Client: The target is the S1 motif domain of translation initiation factor 2 subunit alpha from Saccharolobus islandicus: GEILIATVKQVFDYGSYVTLDEYGGLQAFLPWSEVSSKWVKNIRDVLKENRKVVVKVIRVDRRKGTVDVSLK

The starting design is an 88-residue minibinder: SVYEIPVRDINSGREYTVILHLREFEGESTLEVFIKDSNGDAIAGTKLDAKYVDVDELVREVRSGRIDIDEFKRRMDELKREIEELNQ

How does it sit?

Consultant: It lays four strands against the target. Binder V2, H21, R23 and F34 cover an aromatic patch formed by target Y14, F29 and W32, while the backbone of binder A42 hydrogen-bonds to target W39 and K41. None of these binders has been made or tested; structures and binding effects alike are predictions.

Client: Binder K47 forms a salt bridge with target E34 but lies near the like-charged target R59. Up, down or flat: binding after K47->E?

Consultant: Down, in the prediction, with no reliable placement of the binder. Facing target E34 with another acid probably costs more than relieving the repulsion from R59 gains.

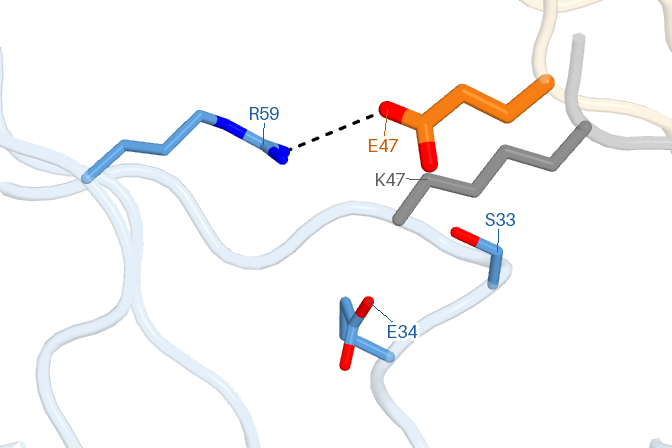
K47->E beside target S33, E34 and R59, with the old side chain gray, the new one orange and target residues blue. Throughout, dashed lines are the polar contacts of just the one model drawn; the description keeps to bonds found in a majority of the models.

Client: Binder K36 rests against target D13 and forms a salt bridge with it. What's the verdict on K36->Y?

Consultant: Unfavourable, with much weaker predicted binding. The mutant has no dependable pose, so I can only infer that a bulky, rigid ring fits poorly here.

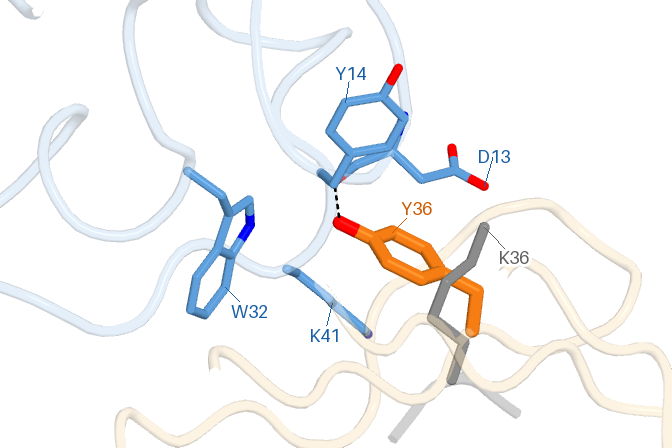
K36->Y with target D13, Y14, W32 and K41.

Client: Binder E32 hydrogen-bonds to target S33. If the binder carried E32->I, would binding get stronger?

Consultant: No, it is expected to weaken sharply, and the docking becomes uncertain. Isoleucine's side chain cannot hydrogen-bond, which may leave that serine without a partner.

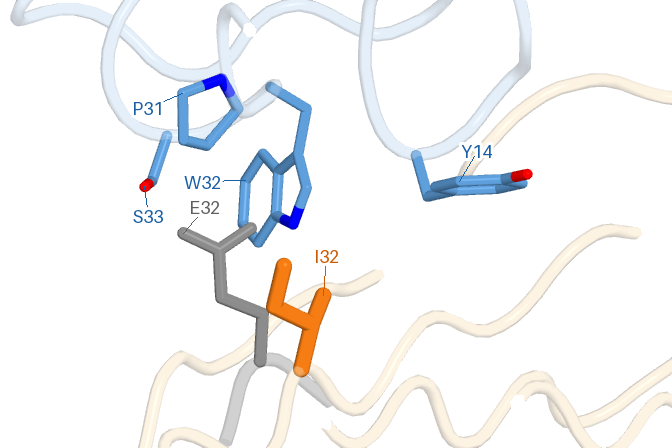
E32->I with target Y14, P31, W32 and S33.

Client: Binder F25 lies against target R59, D61 and D68. Describe how the F25->E mutant binds compared with the best design so far, still the starting one.

Consultant: It is predicted to bind more weakly, in no clear orientation. Replacing a broad ring with a negative charge near two aspartates probably loses packing and adds repulsion.

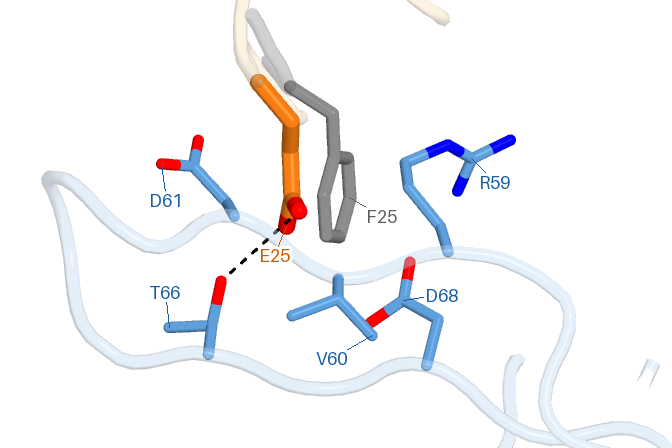
F25->E with target R59, D61, T66 and D68.

Client: Binder R23 leans on target F29 and pairs with target D68, while binder A44 grazes target W39. Up, down or flat after R23->A with A44->G?

Consultant: Far down, as computed, and no trustworthy complex emerges. Losing arginine's contacts is a plausible cause, but glycine could also loosen its strand, and the effects can't be separated.

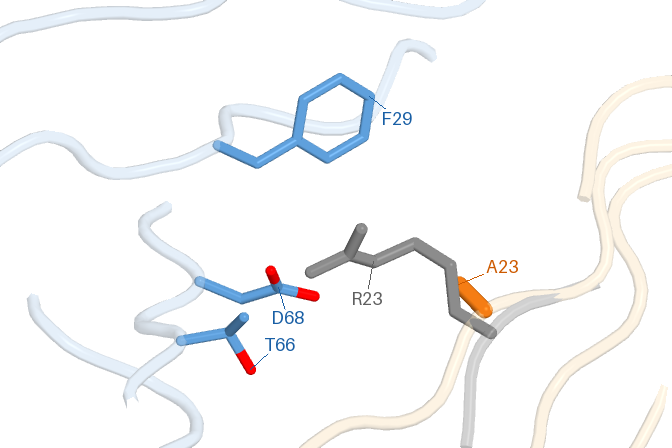
R23->A, laid onto the earlier design's pose, with target F29, T66 and D68.

Client: In a binder loop, E26 touches target D61 despite their like charges, and hydrogen-bonds to the backbone of target R62. What's the verdict on E26->D?

Consultant: Neutral. Predicted binding is about the same, so the starting design stays. Binder D26 exchanges the bond to R62 for one from its own backbone to D61, and the repulsion presumably persists.

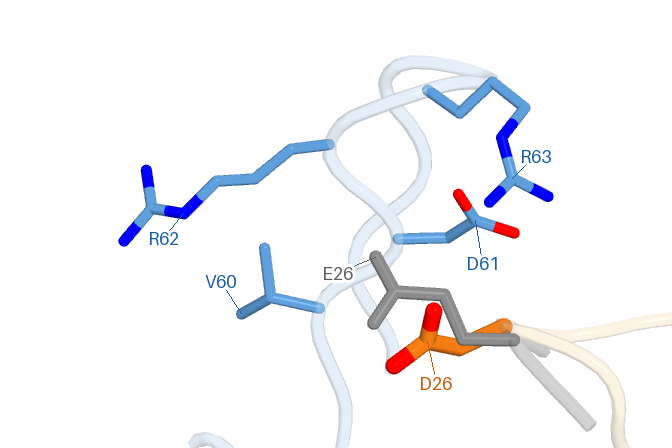
E26->D with target V60, D61, R62 and R63.

Client: Binder T46, on the fourth strand, has no steady contact with the target. Would T46->W strengthen binding?

Consultant: Yes, it is predicted to, and this mutant becomes the best design so far. W46 makes no steady contact either. Binder E32 gains a hydrogen bond to the backbone of target S33, so the effect may be indirect, but the contacts don't establish why.

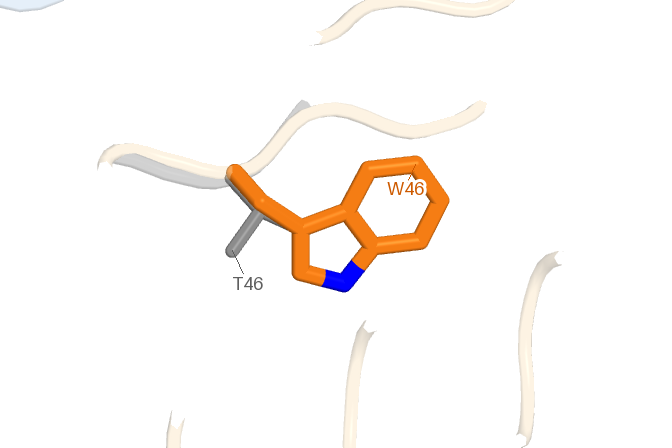
T46->W, with no target residue close enough to draw.

Client: Binder E24 holds target K64 through a salt bridge and a backbone hydrogen bond, and binder E32 touches and hydrogen-bonds to target S33. How does E24->I with E32->S compare with the best design so far?

Consultant: It binds far more weakly in the prediction, with no settled pose. Isoleucine cannot form the salt bridge, and serine may be too short to reach target S33. Either edit could be responsible.

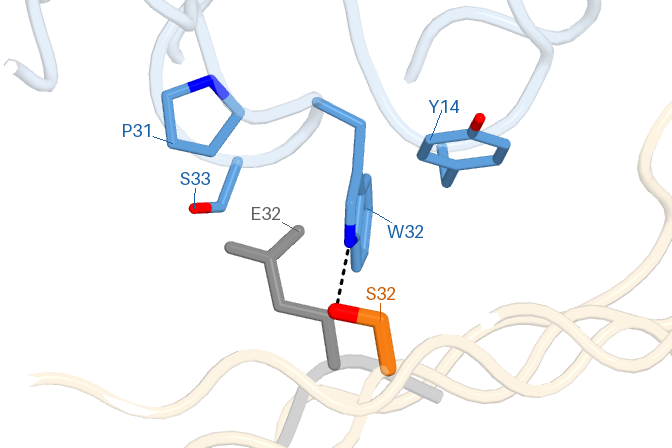
E32->S with target Y14, P31, W32 and S33.

Client: Binder E26 still sits against target D61 and bonds to target R62, while binder G45 only brushes target W32 and W39. Up, down or flat after E26->P with G45->M?

Consultant: Up, as modelled, and both edits are carried forward alongside W46. Binder P26 rests on D61 without a like charge, and binder M45 nestles against target W32, S33 and W39. Relieved repulsion and added packing could each help, but neither is isolated. Elsewhere, binder E28 gains a salt bridge with target R59, and binder K36 a hydrogen bond to target D13's backbone, while binder E24 and E32 lose some contacts.

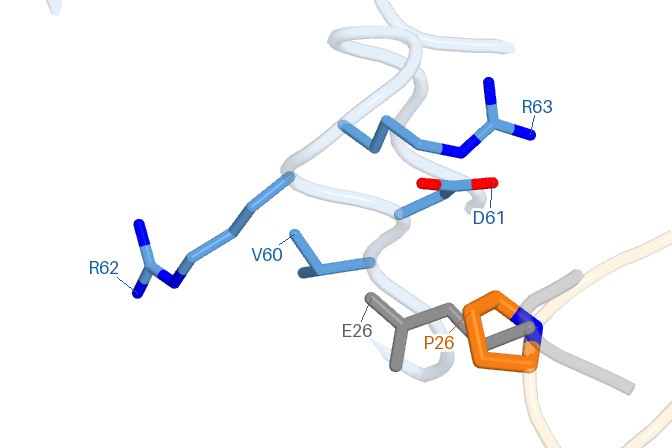
E26->P with target V60, D61, R62 and R63.

Client: Binder H21 sits against target Y14 and F29. What's the verdict on H21->F?

Consultant: Unfavourable, with weaker predicted binding. Phenylalanine meets the same two rings, while binder K36 loses its bond to target D13's backbone. Histidine's smaller size or polarity may suit the site, though the local contacts don't explain the difference.

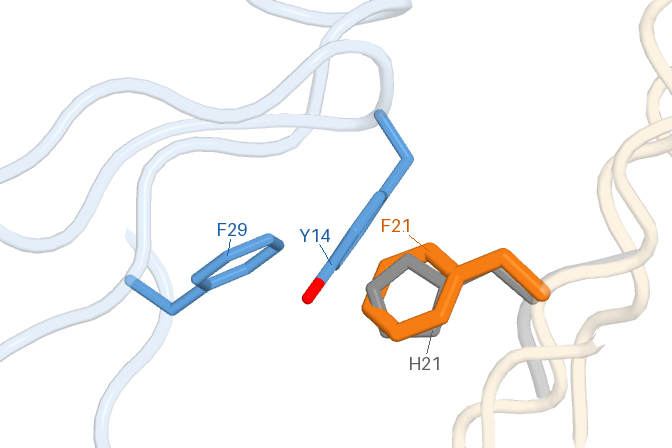
H21->F with target Y14 and F29.

Client: Binder K47 still pairs with target E34, near target R59. If the best design so far carried K47->E, would binding get stronger?

Consultant: No, it is predicted to weaken instead. Binder E47 merely skims target S33, and the E34 pairing is gone, which likely explains the drop in both backgrounds. Binder A42 picks up contact with target W32, but binder K36 loses its salt bridge.

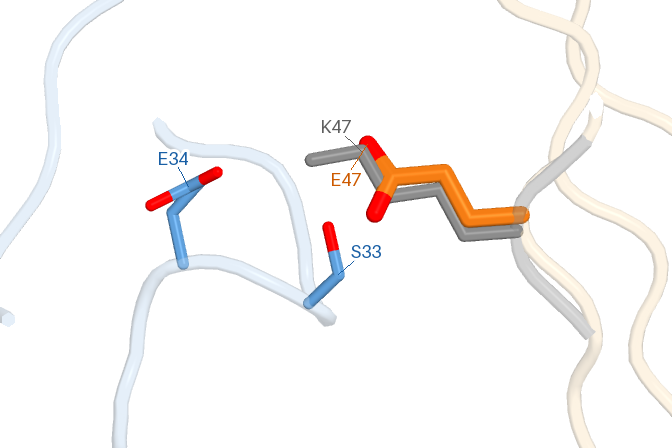
K47->E with target S33 and E34.

Client: Binder D41, in a loop, touches target K41, and binder K47 pairs with target E34. Describe how D41->Y with K47->E compares with the best design so far.

Consultant: Its computed binding is far weaker. Binder Y41 reaches target K41 and N42, but binder E47 hardly meets the target, and binder K36 loses its bond to target D13's backbone. The drop exceeds that from K47->E alone, suggesting tyrosine adds a cost.

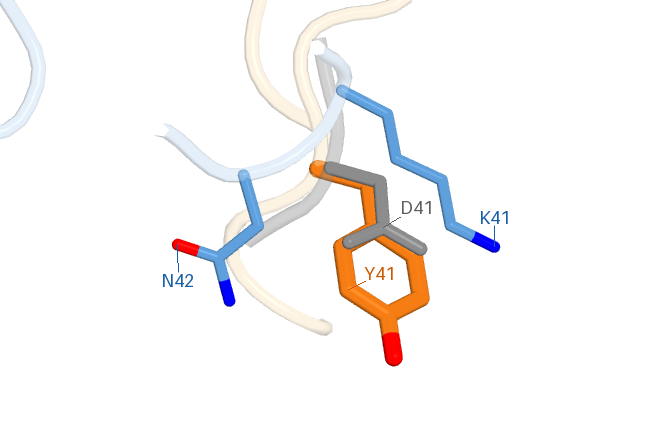
D41->Y with target K41 and N42.

Client: With binder H21 on target Y14 and F29, and binder D41 on target K41, is binding up, down or flat after H21->F with D41->Y?

Consultant: Far down in the prediction, further than with H21->F alone. Binder F21 keeps both ring contacts and Y41 again adds target N42, while binder F25 loses target T66 and binder K36 loses the same backbone bond. An acid beside target K41 seems worth more than tyrosine's wider reach.

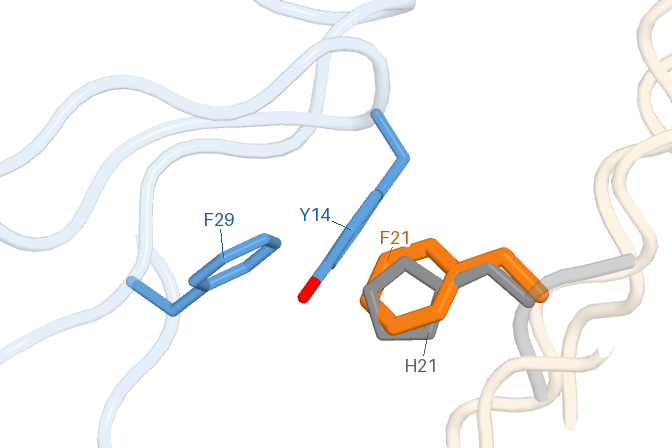
H21->F in the double mutant, with target Y14 and F29.

Client: Binder K36 engages target D13 through packing, a salt bridge and a hydrogen bond to its backbone. What's the verdict on K36->L?

Consultant: Favourable: predicted binding improves, and the edit is kept. Leucine retains only the packing against D13, and binder A42 stops resting on target W39, so the contacts don't explain the gain. Exposed salt bridges often contribute little, and leucine may fit where the larger tyrosine could not.

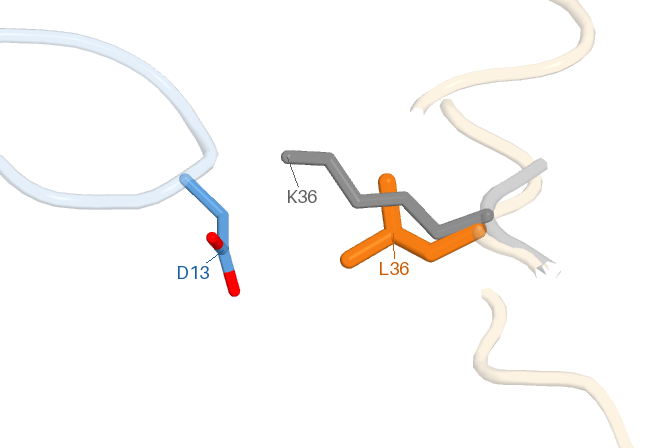
K36->L with target D13.

Client: Binder R23 meets target F29 and D68, and binder F34 lies against target Y14 and W32. Would R23->E with F34->Q strengthen binding?

Consultant: No, it is expected to weaken greatly, leaving no credible pose. One edit puts an acid near target D68 and the other removes a ring from the aromatic patch. Both could hurt, in unknown shares.

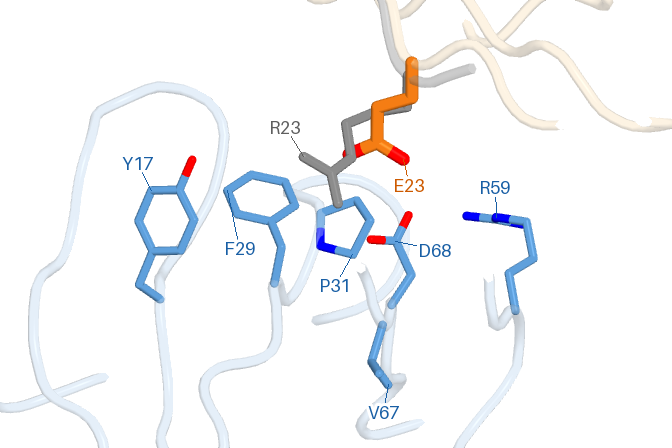
R23->E, laid onto the earlier design's pose, with target Y17, F29, R59 and D68.

Client: Binder E32 keeps its hydrogen bond to target S33. Describe how the E32->Y mutant binds compared with the best design so far.

Consultant: Much more weakly, by prediction, and its placement is uncertain. Tyrosine can hydrogen-bond, but it probably lacks the shape or charge that suits glutamate to this spot.

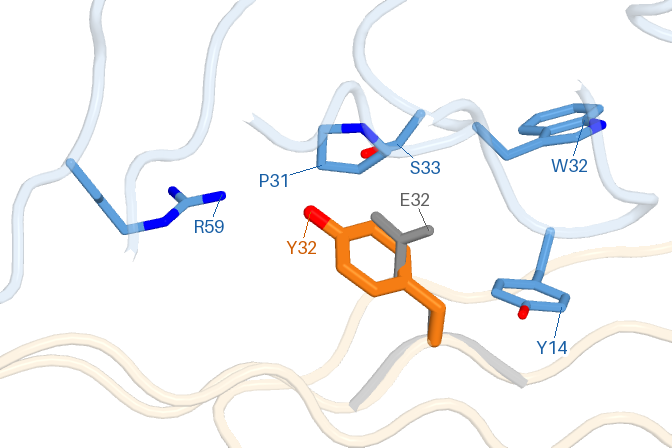
E32->Y, laid onto the earlier design's pose, with target Y14, W32, S33 and R59.

Client: Which design is best overall?

Consultant: The one carrying E26->P, K36->L, G45->M and T46->W. It has a confidently modelled interface and far better predicted binding than the start: SVYEIPVRDINSGREYTVILHLREFPGESTLEVFILDSNGDAIAMWKLDAKYVDVDELVREVRSGRIDIDEFKRRMDELKREIEELNQ

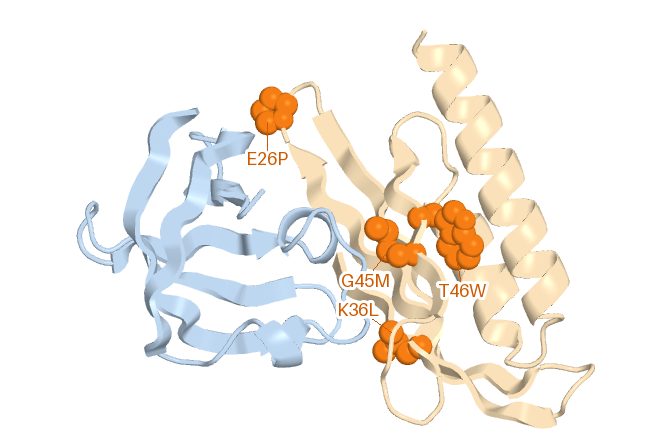
The final complex, with the target pale blue, the binder pale orange and side chains that differ from the start as orange spheres.

Client: What does this target want from a binder?

Consultant: The predictions favour covering its aromatic residues: binder H21 and F34 against target Y14, F29 and W32, and binder M45 against target W32 and W39. They also favour a ring at binder 25, spanning target R59 to D61, T66 and D68, and leucine at binder 36 beside target D13. Binder P26 and M45 are supported only as a pair, and W46 helps without steady contact.

Around that packing, they favour keeping matched polar partners: binder R23 with target D68, binder E32 with target S33, binder D41 with target K41, and binder K47 with target E34. The evidence for binder R23, F34 and D41 comes only from combined edits. On the binder, the predictions argue against glutamate at 25 or 47, isoleucine or tyrosine at 32, phenylalanine at 21, and tyrosine at 36 or 41.